Student: How does an antibody grip a surface that mixes acidic side chains, histidines, exposed backbone and hydrophobic patches? That is the problem at this site on the TIR domain of human Toll-like receptor 6.

The target is: LQFHAFISYSEHDSAWVKSELVPYLEKEDIQICLHERNFVPGKSIVENIINCIEKSYKSIFVLSPNFVQSEWCHYELYFAHHNLFHEGSNNLILILLEPIPQNSIPNKYHKLKALMTQRTYLQWPKEKSKRGLFWANIRAAF

The starting antibody Fv is: VH: QVQLVQSGAEVKKPGASVKVSCKAFGYDFTDYGIHWVRQAPGQGLEWVGWINPYKGGTNYAQKFQGRVTMTRDTSISTAYMELSRLRSDDTAVYYCARARVMFRAMDIWGQGTMVTVSS VL: DIQMTQSPSSVSASVGDRVTIACRASESVLIFVNWYQQRPGKAPQLLIYAADILQSGVPSRFSGSGSGTDFTLTINSLQPEDFATYYCQQSQSGTQTFGGGTKLEIK

This is the structural model for those sequences.
Amino acid sequence: LQFHAFISYSEHDSAWVKSELVPYLEKEDIQICLHERNFVPGKSIVENIINCIEKSYKSIFVLSPNFVQSEWCHYELYFAHHNLFHEGSNNLILILLEPIPQNSIPNKYHKLKALMTQRTYLQWPKEKSKRGLFWANIRAAF
Amino acid sequence: QVQLVQSGAEVKKPGASVKVSCKAFGYDFTDYGIHWVRQAPGQGLEWVGWINPYKGGTNYAQKFQGRVTMTRDTSISTAYMELSRLRSDDTAVYYCARARVMFRAMDIWGQGTMVTVSS
Amino acid sequence: DIQMTQSPSSVSASVGDRVTIACRASESVLIFVNWYQQRPGKAPQLLIYAADILQSGVPSRFSGSGSGTDFTLTINSLQPEDFATYYCQQSQSGTQTFGGGTKLEIK
């Protein structure tokens, strides 16, 4: 595989992703795929997303209200047509960056609701003393 | 403040080339694609192409293949579009616009650069 | 290239009216249609992306819908500042294409 992790995140969460997640992964020599780095200009959006997911050992979704509002629509459609993350697979890491109110998730996002009820996710801790465990759990998935 | 600032108006003869610059402010230049869109007087929008500033990859509309080159200088957060072998029907306002690479929706536009090609 | 056919080419309406603008793609673009507003003498501004998501700062009277090949932009309760030209654009393919535009004029 060309990458260890594909990272999907909302632009509104880029400060955390670029200052915390990406530096940690790269320090650990984990090869990452980001759309701004790795999407090919001449390919369609669908081709680029599928290609990055398929060439990555894991896919990391940085979940937040911003991500649900601005990004999930792209993946809801892809999950329906491409069966990218089947039940029981271990190629998906869900990071809960901020709490997502249950009633804030649009009813049409059936796959997102299923993922959040069926999968374990790693919550970014407010307490600084718990962040070591958070990173240990991230590292263990690779 | 996020903005794109383009170079000034140009008047050119047929057969010449023009190079328009687009300088980005207020965001990480390599995180977004730069698209070029032109608009002839009284006409609609026409996509010319785009560049991903991170690695410099490009894609151009078929109509402009062989005549357009898009480049960038990441040290000064600036993108360029060069159009060669100009014709009178290349007279247009040329816009640069940024877009997230994945979604290709142009959320910030430059002010436009008028390029006039006349004999 | 994917062709985007926009209709109507112009429409006259009054403040307070509801206006719907259609855009049809020559092949499926899934949800990847964006809508722009261009006021005379100004650069375009993004209104809606991914068919139905409002860009930050855009009034809620604007809405979008559609998937596949057929898309619409709806403006509820027109305001004076809404008289402009509107463009759809597909972003699914590696080559972007715009519709021909719809000029919204005051009646």

Tutor: It has to cover the greasy parts while finding partners for the polar groups it buries. Nothing here is measured; structures and binding effects alike are computational predictions. Numbering is sequential along each chain. Antibody residues carry VH or VL, and unlabelled residues belong to the target. Each mutant is compared with the baseline, the best design so far.

Student: Take VH F103M, VL F32V and VL Q92W. VH Phe103 rests against Glu71 and His74, VL Phe32 against Ile45, His74 and Tyr78, and VL Gln92 pairs backbones with Ile45. Tell me if these compromise predicted binding.

Tutor: Yes, predicted binding is severely compromised. No reliable pose emerges, so new contacts cannot be described. Removing both rings around His74 may matter, but so may the bulky tryptophan.

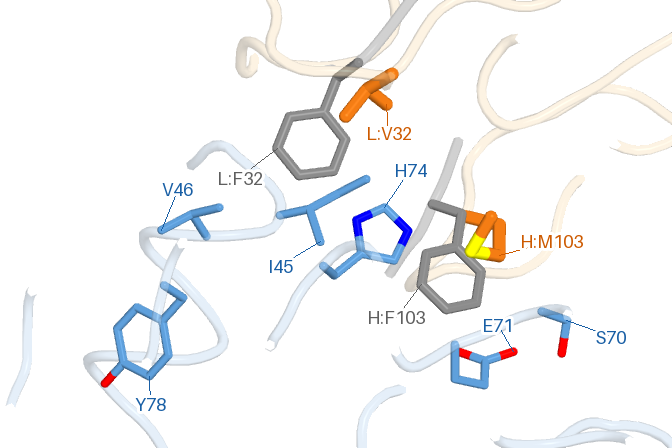
VH F103M and VL F32V near Ile45, Glu71 and His74, with old side chains gray, new ones orange and target residues blue. These views use one predicted model apiece and draw its polar contacts as dashes; the discussion ignores those that don't recur across predictions.

Student: VH Tyr32 hydrogen-bonds to Glu11, VH Phe103 contacts Glu71 and His74, and VL Ile31 touches Cys73 and Leu77. With VH Y32I, VH F103H and VL I31R, is modelled binding tightened or loosened?

Tutor: Seemingly neither, so the baseline stays. VH Ile32 loses Glu11, VH His103 keeps His74, and VL Arg31 touches Leu77 but brings positive charge near Lys108. Gains and losses may be cancelling.

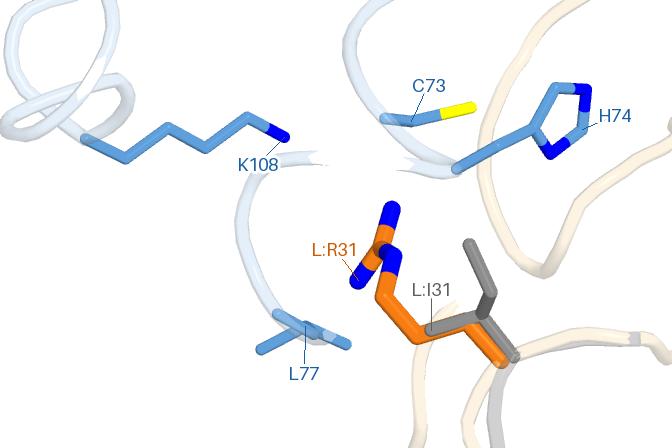
VL I31R beside Cys73, Leu77 and Lys108.

Student: VL Gln92 has that backbone hydrogen bond with Ile45. Tighter or looser predicted binding after VL Q92D alone?

Tutor: Looser. That bond survives, but VH Arg100 loses its hydrogen bond to the Tyr9 backbone, and VH Met102 its bond to His35. The cost may be indirect, since the local contact doesn't explain it.

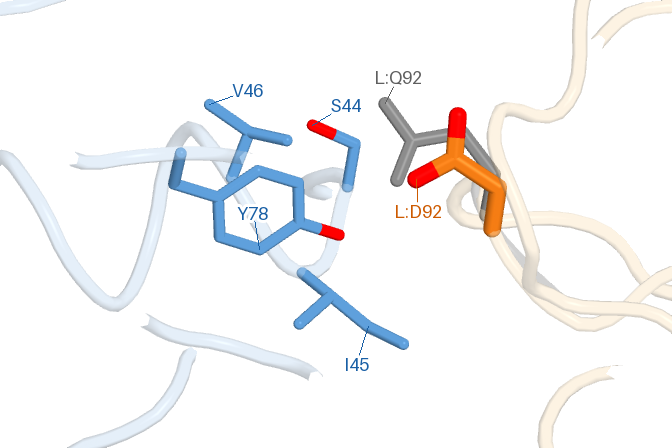
VL Q92D beside Ser44, Ile45 and Val46.

Student: VH Tyr54 lies against Arg37, VH Arg104 bonds to the Lys43 backbone and touches Ile45, and VL Ser91 grazes Ile45. Tell me if VH Y54D, VH R104Q and VL S91D compromise predicted binding.

Tutor: Yes, the prediction is far worse, with no dependable pose. All three make the antibody more negative, which plausibly suits a site bearing Glu11, Glu36 and Glu71 poorly, though none can be singled out.

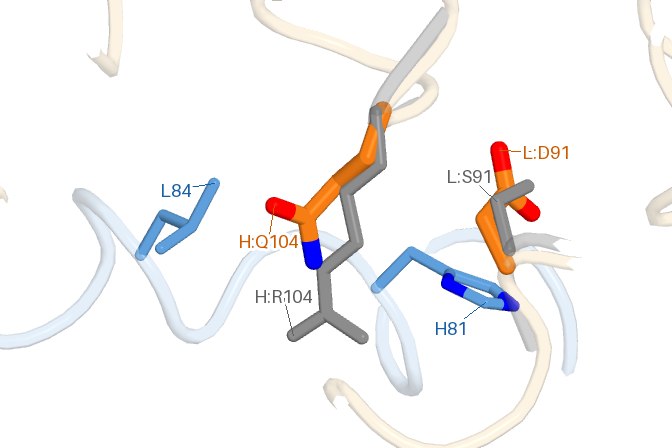
VH R104Q and VL S91D, with the old binder laid onto the new pose and target His81 and Leu84 drawn.

Student: What about VH F103H alone, replacing the ring against Glu71 and His74? Is modelled binding tightened or loosened?

Tutor: Tightened, by the look of the prediction, and this becomes the baseline. VH His103 still lies against His74 but no longer against Glu71. A smaller, polar ring may sit more comfortably beside that carboxylate. This also suggests that its earlier companions, VH Y32I and VL I31R, together masked a benefit.

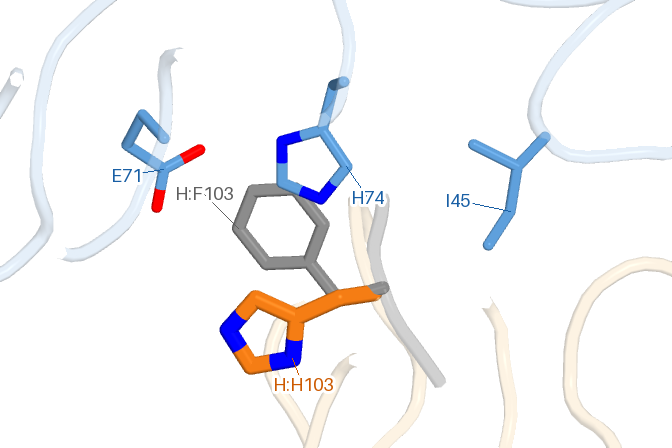
VH F103H beside Ile45, Glu71 and His74.

Student: VH Lys55 skims Arg37 and Asn38. VH Met102 bonds through its backbone to His35 and nestles among His35, Phe39, Ile49 and His74, while VL Phe32 meets Ile45 and His74. Tighter or looser after VH K55N, VH M102S and VL F32Y?

Tutor: Slightly tighter in the prediction, and all three carry forward. VH Asn55 hydrogen-bonds to the Arg37 backbone, VH Ser102 to Glu71, and VL Tyr32 to His74 and Tyr78. Together, these polar contacts may just outweigh the lost methionine packing.

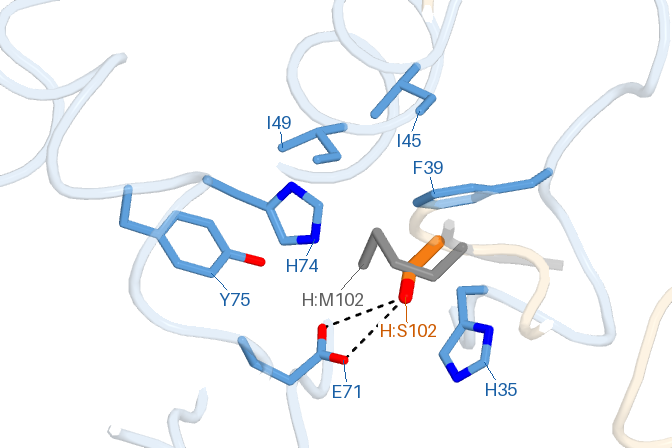
VH M102S among His35, Phe39, Ile49 and Glu71.

Student: VH Tyr32 bonds to Glu11, VH Thr58 hardly reaches Pro41, and VL Ile53 touches Cys73. Tell me if VH Y32R, VH T58V and VL I53Y compromise binding.

Tutor: No, predicted binding is intact, though no better, so the baseline stands. VH Arg32 forms a salt bridge with Glu11, and VL Tyr53 adds a hydrogen bond to Tyr109. However, VH Arg100 switches its salt bridge from Glu71 to Glu11, so the mutant may simply be trading contacts.

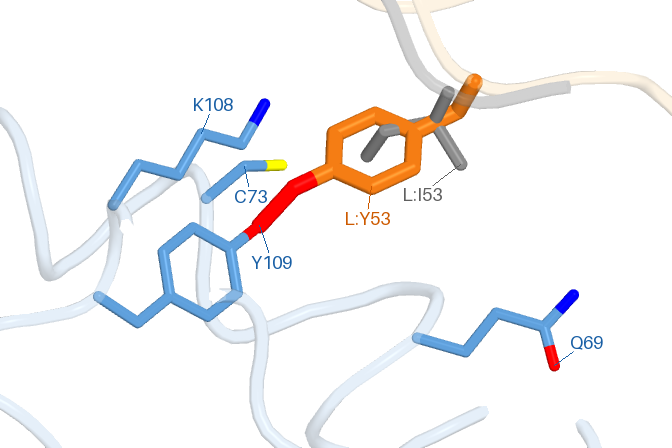
VL I53Y near Cys73, Lys108 and Tyr109.

Student: VH Gly57 brushes Pro41, VH Ser102 contacts His35 and Glu71, and VL Gln92 now engages Ser44, Ile45 and Val46. With VH G57N, VH S102W and VL Q92E, is binding tightened or loosened?

Tutor: Loosened, going by the prediction. VH Trp102 spreads across His35, Phe39, Ile49 and their neighbours, VH Asn57 meets Pro41, and VL Glu92 bonds to Ser44. Yet VH Trp50 and VH Asn52 lose bonds to the backbone of Pro41 and Phe39, respectively. Perhaps the added bulk shifts the fit against that loop.

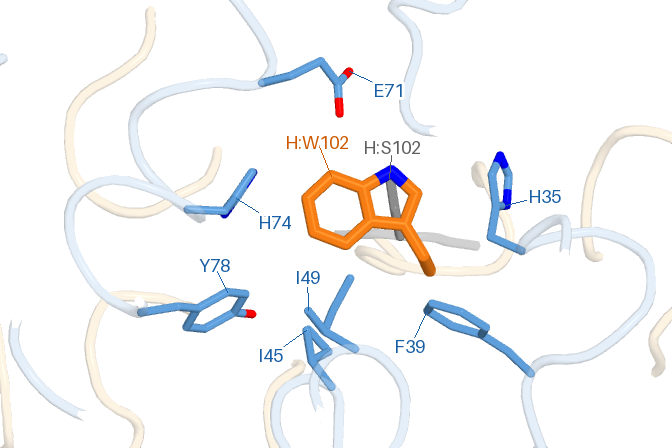
VH S102W among His35, Phe39, Ile49 and His74.

Student: VH Asn52 bonds to the backbone of Glu36 and Phe39, and VL Gln92 runs along Ser44 to Val46. Tighter or looser after VH N52L with VL Q92D?

Tutor: Slightly tighter, as computed, and both join the baseline. VH Leu52 leans on Glu36, VL Asp92 keeps only the Ile45 backbone bond, and VH His103 gains a bond to the Ser70 backbone. It is tempting to credit the leucine, since VL Q92D alone fares worse, but that comparison uses a different baseline.

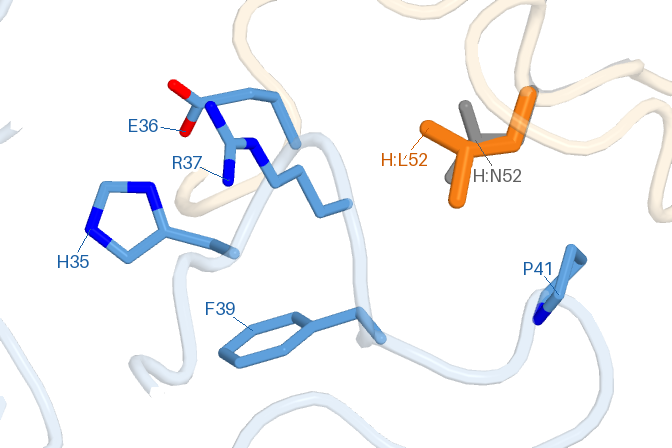
VH N52L beside Glu36, Phe39 and Pro41.

Student: VH Asp31 forms a salt bridge with Lys18 but sits near Glu36, which VH Leu52 touches, and VH Thr58 grazes Pro41. Tell me if VH D31K, VH L52W and VH T58I compromise binding.

Tutor: Yes, predicted binding suffers greatly. VH Lys31 pairs with Glu36 and VH Trp52 covers Phe39 to Pro41, which looks attractive locally. But VH Tyr32 loses its bond to Glu11, and VH Arg100 its bridge to Glu71. The larger side chains may displace neighbouring loops.

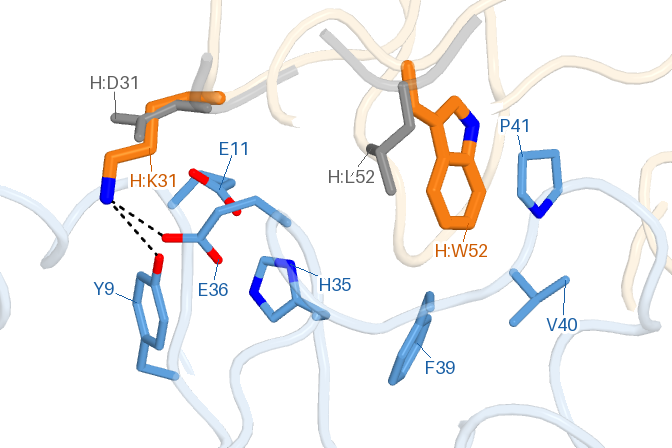
VH L52W and VH D31K near Tyr9, Glu36, Phe39 and Pro41.

Student: VH Arg100 contacts Tyr9, Glu11 and Glu71, VH His103 contacts Ser70 and His74, and VL Asp92 bonds to Ile45. With VH R100S, VH H103F and VL D92V, is modelled binding tightened or loosened?

Tutor: Seemingly neither, and none is kept. VH Ser100 scarcely reaches Glu11, VH Phe103 lies against Ser70, Cys73 and His74, and VL Val92 retains the backbone bond. A new bond from the VH Val101 backbone to Glu11 may help offset the missing arginine.

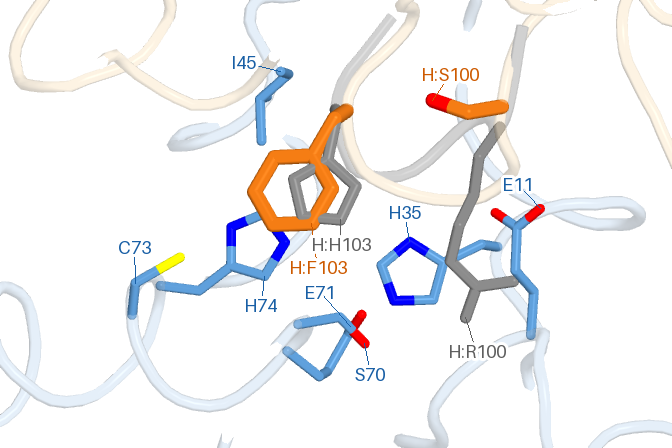
VH H103F and VH R100S near Glu11, Ser70, Glu71 and His74.

Student: VH Tyr32 bonds to Glu11, VH Asn55 to the Arg37 backbone, and VH Arg104 to the Lys43 backbone while touching Ile45. Tighter or looser predicted binding after VH Y32H, VH N55D and VH R104L?

Tutor: Neither, really, so the baseline holds. Those hydrogen bonds go, but VH Leu104 still covers Ile45, and Glu11 finds partners in VH Arg98 and VH Val101. That rearrangement may compensate.

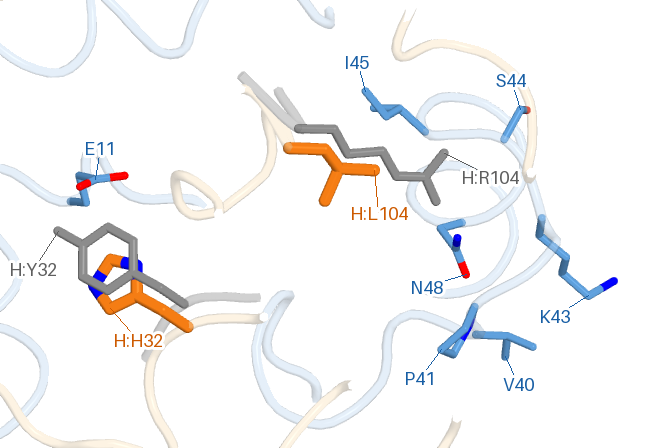
VH R104L and VH Y32H with Glu11, Lys43 and Ile45.

Student: VH R100N replaces the arginine spanning Tyr9, Glu11 and Glu71, and VL D92A the aspartate bonded to Ile45. Tell me if the pair compromises binding.

Tutor: No, computed binding is about the same, and the baseline is unchanged. VH Asn100 only skims Glu11, but the VH Val101 backbone again steps in. VL Ala92 keeps the Ile45 bond, as one might expect of a contact that uses no side chain.

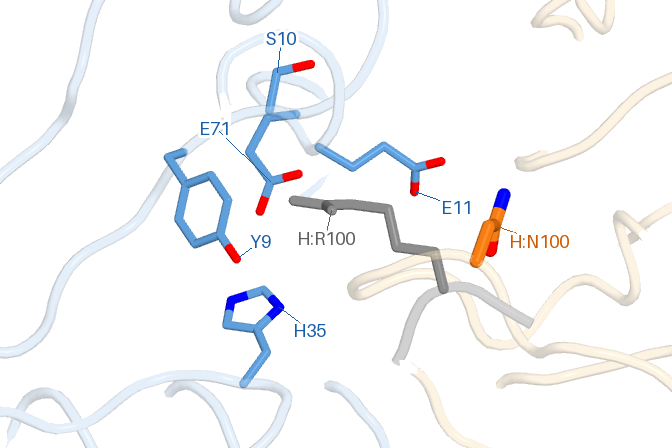
VH R100N near Tyr9, Glu11 and Glu71.

Student: VH Arg100 bridges to Glu71, VH Arg104 contacts Lys43 and Ile45, and VL Ser93 brushes Lys43 and Ser44. With VH R100V, VH R104V and VL S93Y, is binding tightened or loosened?

Tutor: Loosened, by the look of the model. The valines touch Glu11 and Ile45 without the arginines' polar bonds, and VL Tyr93 makes little contact. Backbone bonds to Pro41 and Ile45 also vanish. Each arginine is replaceable in other mutants, so losing both may be too much, although the valines or the tyrosine could be responsible.

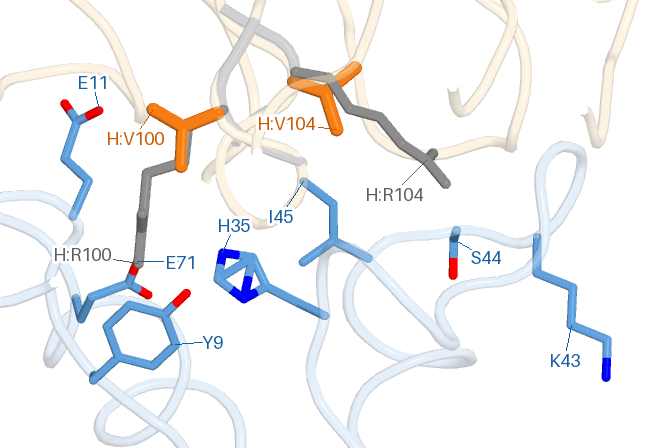
VH R100V and VH R104V with Glu11, Lys43, Ile45 and Glu71.

Student: VH Arg98 just reaches Glu11, VH Val101 sits against His35, Glu36 and Phe39, and VH Ser102 touches His35 and bonds to Glu71 and His74. Tighter or looser after VH R98H, VH V101N and VH S102W?

Tutor: Much looser, in the prediction. VH Trp102 makes extensive contacts, but VH His98 has no lasting partner, VH Asn101 abandons the valine's patch, and VH Arg100 loses Glu71. Lost nonpolar packing and crowding of the loop are both plausible causes.

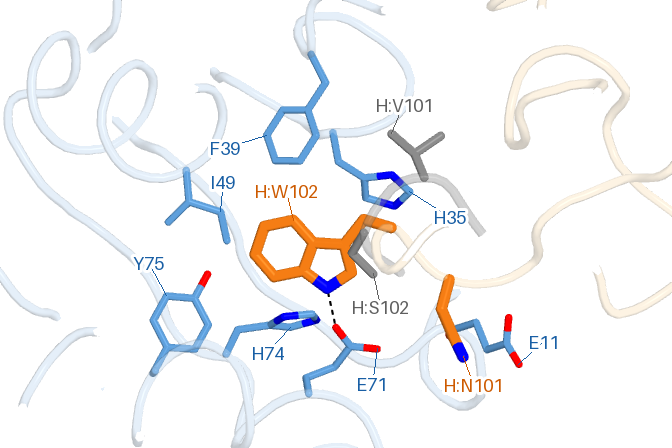
VH S102W and VH V101N among Glu11, His35, Phe39 and Glu71.

Student: Which design comes out best overall?

Tutor: The one carrying VH N52L, VH K55N, VH M102S, VH F103H, VL F32Y and VL Q92D. It is predicted to bind far better than the start, with a confidently modelled interface.

Its sequence is: VH: QVQLVQSGAEVKKPGASVKVSCKAFGYDFTDYGIHWVRQAPGQGLEWVGWILPYNGGTNYAQKFQGRVTMTRDTSISTAYMELSRLRSDDTAVYYCARARVSHRAMDIWGQGTMVTVSS VL: DIQMTQSPSSVSASVGDRVTIACRASESVLIYVNWYQQRPGKAPQLLIYAADILQSGVPSRFSGSGSGTDFTLTINSLQPEDFATYYCQQSDSGTQTFGGGTKLEIK

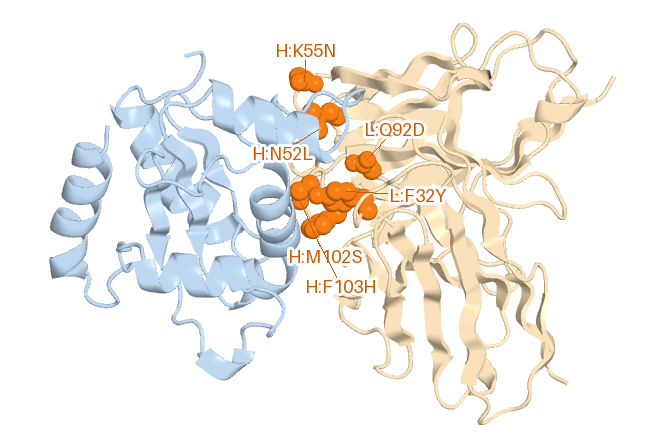
The final complex, with the target pale blue, the binder pale orange and side chains that differ from the start as orange spheres.

Student: So what does this target want from a binder?

Tutor: The predictions favor compact polar residues facing Glu71 and His74: VH His103, the only improvement isolated, and VH Ser102. Around them, the favored design places nonpolar VH Val101 against His35 and Phe39, VH Leu52 against Glu36, and aromatic VH Trp50 and VL Tyr32 against Pro41 and Ile45. VH Asn55, VH Arg104 and the main chain of VL Asp92 bond to exposed target backbone. Salt bridges link VH Asp31 to Lys18, VL Asp52 to Lys108 and VH Arg100 to Glu71, though that arginine appears replaceable.

The warnings come from combined mutations, so they are less certain. The predictions disfavor stripping both rings from around His74, removing VH Arg100 and VH Arg104 together, adding several negative charges at once, and putting tryptophan at VH position 52 or 102. Extra contact at one spot seems a poor bargain when it costs polar bonds elsewhere.